The surface this binder covers on the Drebrin-like protein of mosquitoes (Culicidae) is a patchwork. One helix presents valines and a tryptophan among charged side chains, while nearby loops and a strand add lysines, a histidine and an isoleucine.

The target sequence is: MSIDLQKNRDSIVSAWKSVVDTKSSTNWALFTYEGQTNVLKVQETGEDGIAELAAELNSGKLQYGFVRVDNRETGIAKFVFINWQGEGAPTARKGTCAKHVRDVTNLLKGAHITVHATTEDDVEEARILEKLQKVVVNDFKVKDYSQANGRLSFFVFN

The starting design, a 63-residue minibinder that meets the target with two helices, is: SAEKERELQEFLPFAADFFDNMYDALGGGRRSRSRRRLSAEEIEMDIELFNWRFDQIMNFLAQ

Every structure and binding effect described here is computed rather than measured. Each round makes one or two mutations in the best design so far, called the incumbent.

## Round 1: Asp46

What happens when the binder's Asp46 changes to Glu? Predicted binding stays about the same. Both acids, on helix 2, rest against the target's Lys109 and form a salt bridge with it. The binder shifts, but the extra methylene brings no clear benefit, and the starting design remains the incumbent.

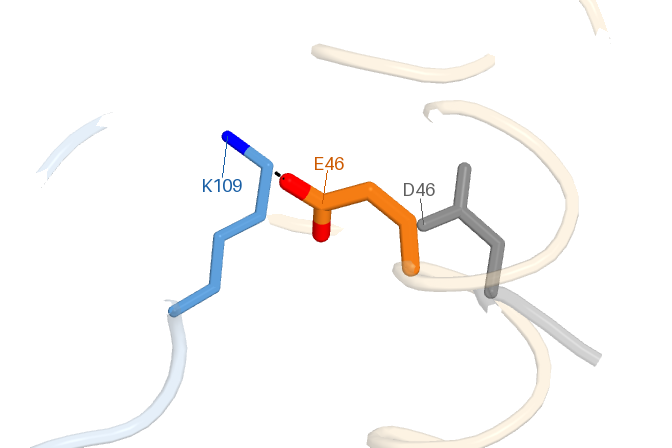
Asp46 to Glu beside the target's Lys109, with the old side chain in gray, the new one in orange and the target in blue. Each close-up shows one of several predicted models, with close polar atoms joined by dashes; the discussion ignores those that don't recur across predictions.

## Round 2: Arg6

Does Arg6 to Lys, on helix 1, make a difference? Predicted affinity hardly moves. The binder repositions, trading packing against the target's Val136 for a hydrogen bond to the backbone of its Gln133. The exchange appears roughly even, and Arg6 stays.

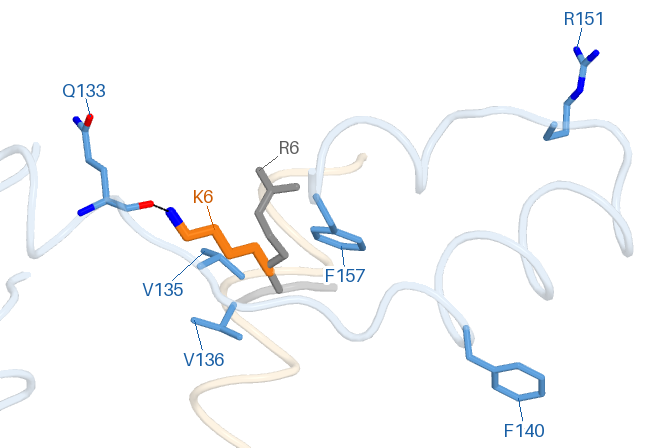
Arg6 to Lys, with target residues including Gln133, Val135 and Val136.

## Round 3: Gln9

How about Gln9 to Lys, further along helix 1? Predicted binding is essentially unchanged. Glutamine has no consistent partner here, and lysine, with the binder shifted, only grazes the target's Asn138. The new charge forms no salt bridge and is not kept.

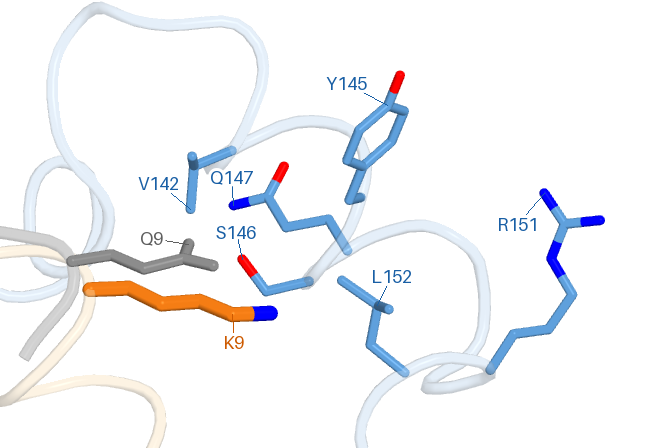
Gln9 to Lys, with target residues including Val142, Tyr145 and Gln147.

## Round 4: Met45

What does Met45 to Val do on helix 2? It weakens predicted binding. Methionine lies against Val13 and Trp16 on a target helix, whereas the valine variant cannot be placed reliably. A short, branched side chain may fail to reach this nonpolar patch, and valine is also less comfortable in a helix. Met45 stays.

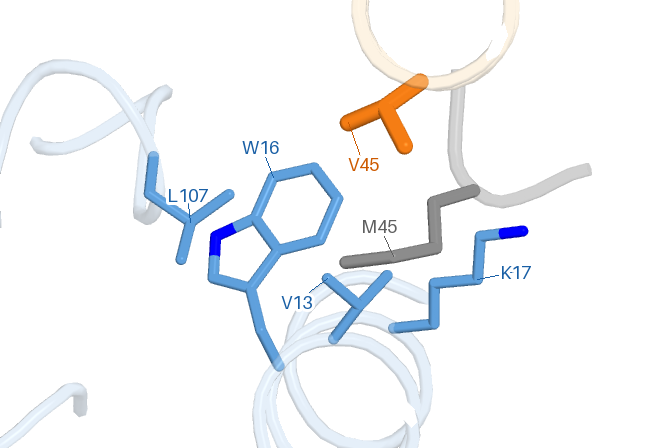
Met45 to Val, with the target's Val13, Trp16, Lys17 and Leu107.

## Round 5: Glu5

Does reversing a charge on helix 1, with Glu5 to Lys, matter? Predicted affinity rises, and this variant becomes the incumbent. Neither residue makes a lasting contact with the target, so local contacts do not explain the gain. The binder does shift, and its Gln56 picks up a hydrogen bond to the backbone of the target's Gly75, which may contribute.

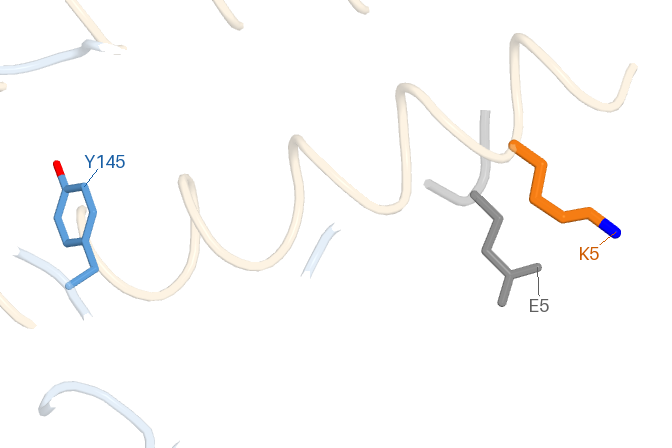
Glu5 to Lys, with the target's Tyr145.

## Round 6: Glu48

What comes of shortening Glu48 to Asp on helix 2? Predicted affinity falls, so the mutation is dropped. Glutamate leans on the target's Lys17, but aspartate scarcely reaches it, suggesting that length matters here. Elsewhere, the binder's Trp52 gains contact with the target's Val20 and loses its contact with Lys23, and the new hydrogen bond to the target's Gly75 disappears.

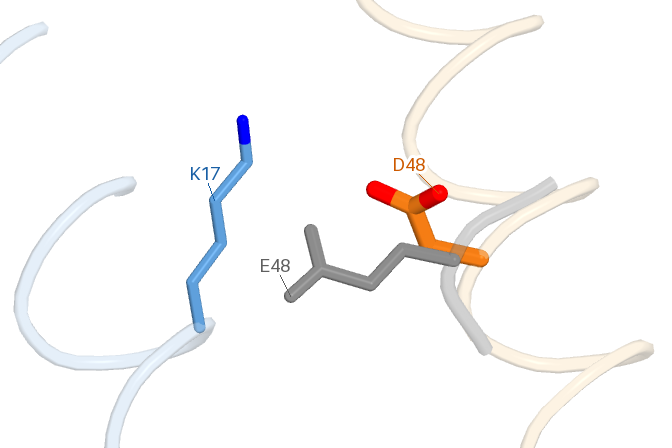
Glu48 to Asp beside the target's Lys17.

## Round 7: Glu42 and Met45

How do Glu42 to Asn and Met45 to Leu fare together on helix 2? Predicted binding is weaker, and neither is kept. Position 42 swaps a glancing contact with the target's Arg9 for one with Lys109. Leucine still covers the target's Val13 and Trp16 and adds Lys109.

As the binder moves, the salt bridge to the target's Lys17 passes from binder Glu44 to Glu48, among other rearrangements. These contacts offer no clear cause, and the loss cannot be assigned to either mutation alone.

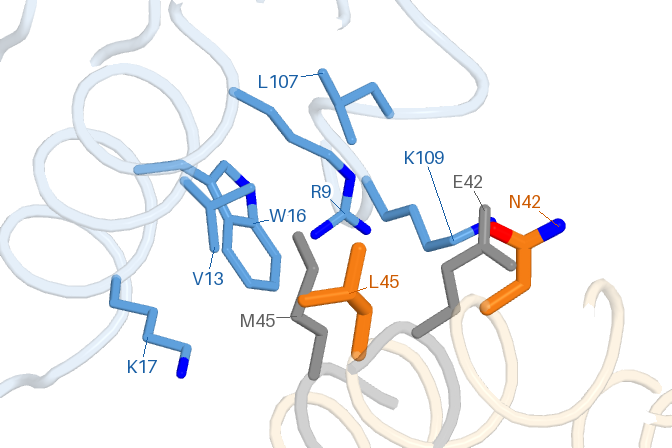
Glu42 to Asn and Met45 to Leu, with target residues including Arg9, Val13, Trp16 and Lys109.

## Round 8: Glu48 again

What if the mutation is Glu48 to Phe? Predicted binding is much stronger, making this the new incumbent. Where glutamate lies against only the target's Lys17, the ring spreads across Trp16, Lys17 and Val20. The binder resettles, and its Trp52 also gains contact with the target's Val20.

Together with the aspartate result, this suggests that the site rewards reach and nonpolar surface. A nearby lysine need not call for an acid, since its hydrocarbon stem can also support a ring.

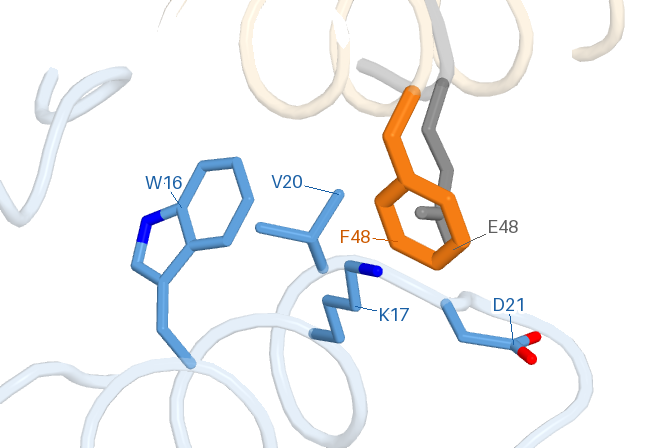
Glu48 to Phe, with the target's Trp16, Lys17, Val20 and Asp21.

## Round 9: Arg33

Does Arg33 to Ser, in the binder's loop, change anything? There is little effect on predicted affinity. The binder's placement alters, but neither side chain holds a contact with the target, which fits the neutral result. The incumbent keeps Arg33.

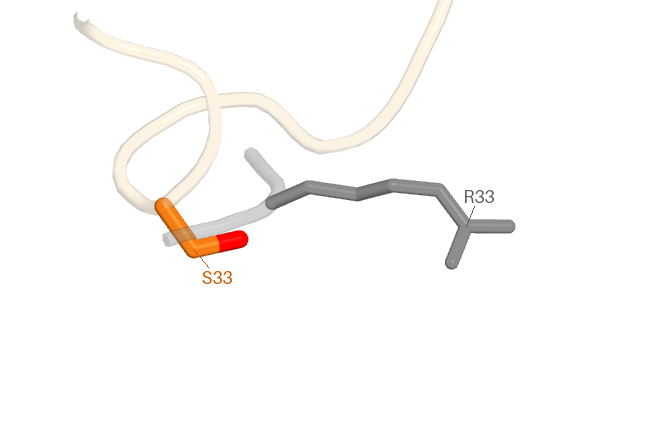
Arg33 to Ser, with no target residue near enough to be drawn.

## Round 10: Asp46 again

How does Asp46 to Glu behave in the current incumbent? This time predicted affinity falls, and Asp46 stays. Glutamate preserves the salt bridge to the target's Lys109 and even adds packing against it, so those contacts do not account for the loss. The binder shifts, and the longer acid may suit it less well now that Lys5 and Phe48 are present.

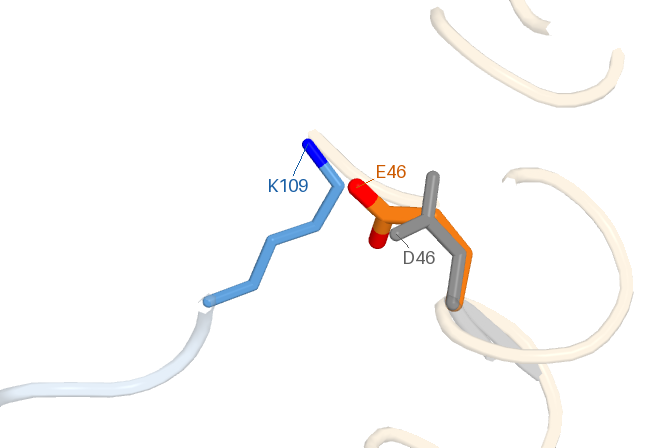
Asp46 to Glu near the target's Lys109, with the old binder superimposed on the new pose.

## Round 11: Gln9 again

What is the effect of Gln9 to Ser? Predicted binding holds about level. In this incumbent, glutamine rests on the target's Phe140, and the smaller serine gives that up without finding another partner. The contact seems to be worth little, though Gln9 is retained.

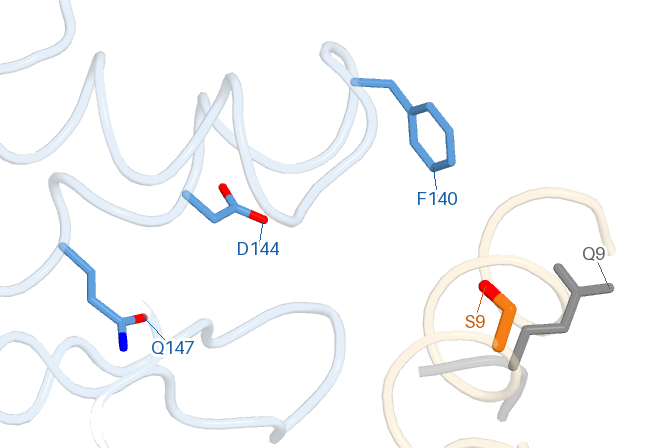
Gln9 to Ser, with the target's Phe140, Asp144 and Gln147.

## Round 12: Phe60

What about Phe60 to Met, near the end of helix 2? Predicted affinity is much as before, and the incumbent stands. Phenylalanine covers Thr74 and Ile76 in a target loop, while methionine keeps only Ile76. In the shifted complex, the binder's Arg53 settles against the target's Gly110 and hydrogen-bonds to its backbone, perhaps making up the difference.

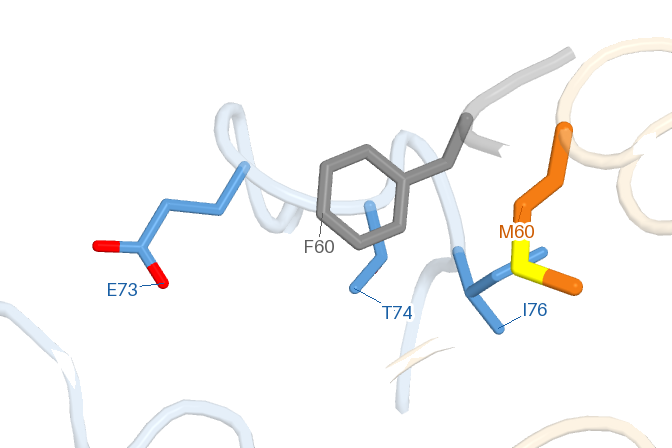
Phe60 to Met, with the target's Glu73, Thr74 and Ile76.

## Round 13: Gln9 and Leu49

What follows from pairing Gln9 to Phe with Leu49 to Gln? Predicted affinity falls sharply, and both are discarded. Leu49, on helix 2, nestles among the target's Trp16, Val20, Lys109 and Gly110. With the binder displaced, glutamine packs against only the first two, although it hydrogen-bonds to the Lys109 backbone. Position 9 loses the target's Phe140 and merely brushes Asn138.

A polar amide in a largely nonpolar site is the likelier problem, given how tolerant position 9 has been, but the round does not separate the two mutations.

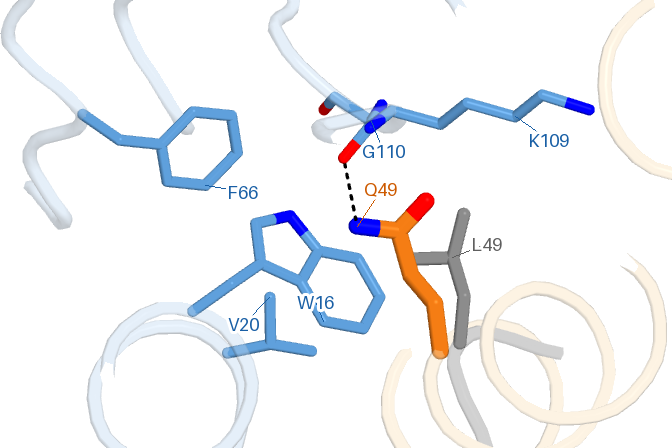
Leu49 to Gln, with the target's Trp16, Val20, Phe66, Lys109 and Gly110.

## Round 14: Glu7

How does the design respond to Glu7 to Leu on helix 1? Predicted binding becomes far weaker. Glutamate lies against the target's Ile76 and forms a salt bridge with its Lys78, while the leucine variant has no dependable placement. Leucine could supply packing but cannot pair with a charge, so the salt bridge is probably important. Glu7 stays.

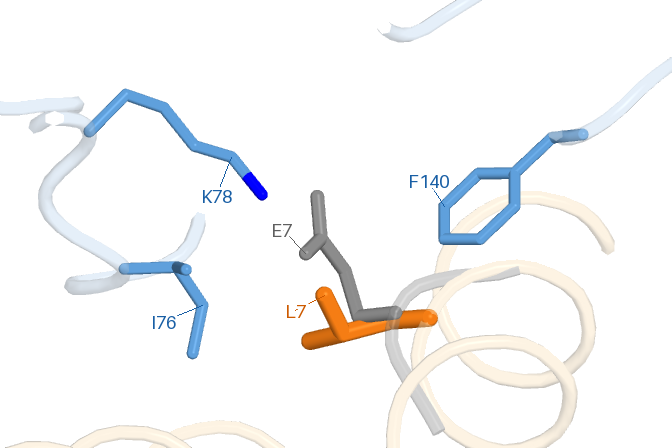
Glu7 to Leu, overlaid on the earlier design's pose, with the target's Ile76, Lys78 and Phe140.

## Round 15: Glu44 and Leu49

Where do Glu44 to Thr and Leu49 to Phe, both on helix 2, take the design? Predicted affinity falls steeply, and neither is carried forward. The variant's position on the target is too uncertain to read contacts from. Threonine cannot reproduce Glu44's salt bridge to the target's Lys17, and phenylalanine may be too bulky for leucine's place by the target's Trp16 and Gly110. Either or both could be responsible.

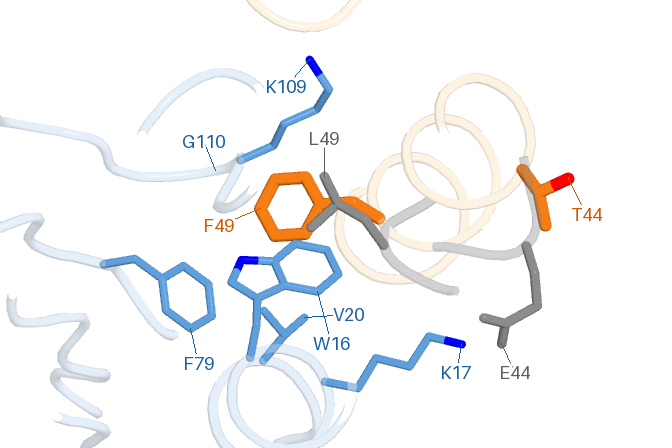
Glu44 to Thr and Leu49 to Phe, with target residues including Trp16, Lys17, Val20 and Gly110.

## Round 16: Arg53 and Phe60

What do Arg53 to Trp and Phe60 to Tyr do together on helix 2? They leave predicted binding much weaker. In the incumbent, Arg53 lightly touches the target's His112, and Phe60 sits on the target's Thr74 and Ile76. The variant yields no trustworthy arrangement. A bulky indole, a lost charge or an added hydroxyl could each be at fault, and the pair is rejected.

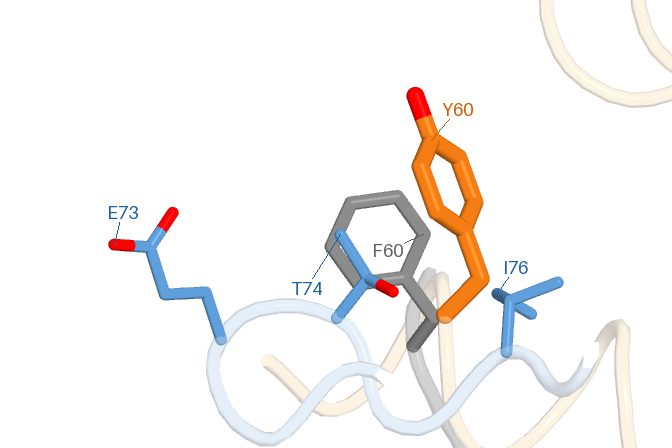
Phe60 to Tyr, overlaid on the earlier design's pose, with the target's Glu73, Thr74 and Ile76.

## Round 17: Trp52 and Phe60

And if Phe60 to Tyr comes with Trp52 to Val, also on helix 2? Predicted binding is stronger, and both mutations enter the incumbent. Tryptophan spans the target's Val20, Asp21 and Lys23, whereas valine keeps just the nonpolar Val20. Tyrosine preserves the packing on the target's Thr74 and Ile76, and the binder's Glu10 gains a hydrogen bond to the target's His112.

A smaller residue may fit better one turn from the binder's Phe48, but neither mutation can claim the gain alone. Since tyrosine is acceptable here, Arg53 to Trp becomes the main suspect in the previous round.

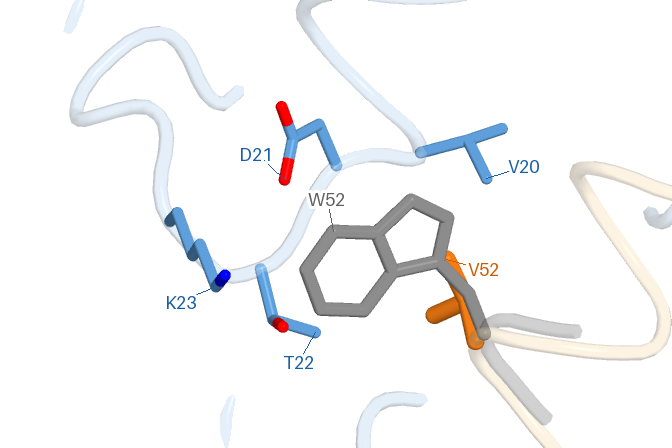
Trp52 to Val, with the target's Val20, Asp21, Thr22 and Lys23.

## Round 18: Gln9 and Glu42

Do Gln9 to Met and Glu42 to Gln alter the picture? Predicted affinity remains about the same, so neither is adopted. The binder shifts, and position 9 goes from skimming the target's Asn158 to lying against its Phe140 and Val156. Position 42 stays peripheral, grazing the target's Arg9 and now Lys109 too. The extra packing brings no evident net gain.

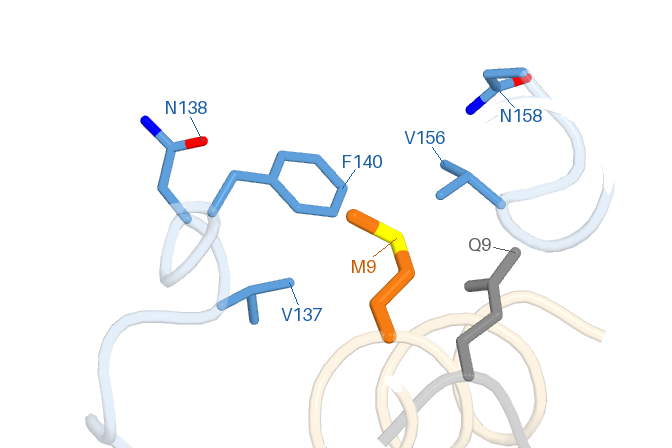
Gln9 to Met, with target residues including Phe140, Val156 and Asn158.

## The resulting design

The best design overall comes from round 17: SAEKKRELQEFLPFAADFFDNMYDALGGGRRSRSRRRLSAEEIEMDIFLFNVRFDQIMNYLAQ

It carries Glu5 to Lys, Glu48 to Phe, Trp52 to Val and Phe60 to Tyr. Its predicted binding is far stronger than that of the starting design, and its interface is modelled with confidence.

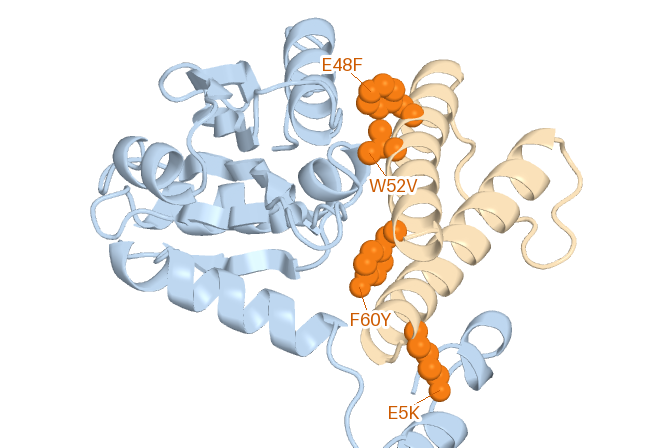
The whole final complex, with the target in pale blue, the binder in pale orange and the side chains that differ from the start as orange spheres.

## What this target wants

The predictions favor a nonpolar stripe on binder helix 2, facing the target's Val13, Trp16 and Val20. It consists of a long, flexible Met45, an aromatic Phe48, a medium-sized Leu49 and a small Val52. Phe48 gives the largest gain from a single mutation, while Val52 is supported only in combination with Tyr60. Further along, the binder's Gln56 hydrogen-bonds to the backbone of the target's Ala77, and position 60 accepts Phe, Met or Tyr against the target's Ile76.

Around this stripe, the favored design pairs acids with the target's basic residues: binder Glu7 and Glu10 with Lys78, Glu41 with Arg9, Glu44 with Lys17 and Asp46 with Lys109. The evidence is strongest for Glu7. The binder's Glu10 and Arg53 also hydrogen-bond to the target's His112. Lysine is preferred to glutamate at binder position 5 despite making no steady contact, while the changes tried at positions 9 and 33 offer little.

The predictions argue against removing the acid at binder position 7, shortening 45 to Val or 48 to Asp, and lengthening Asp46 once Lys5 and Phe48 are in place. On the less certain evidence of paired mutations, they also disfavor a polar or aromatic residue at 49 and tryptophan at 53.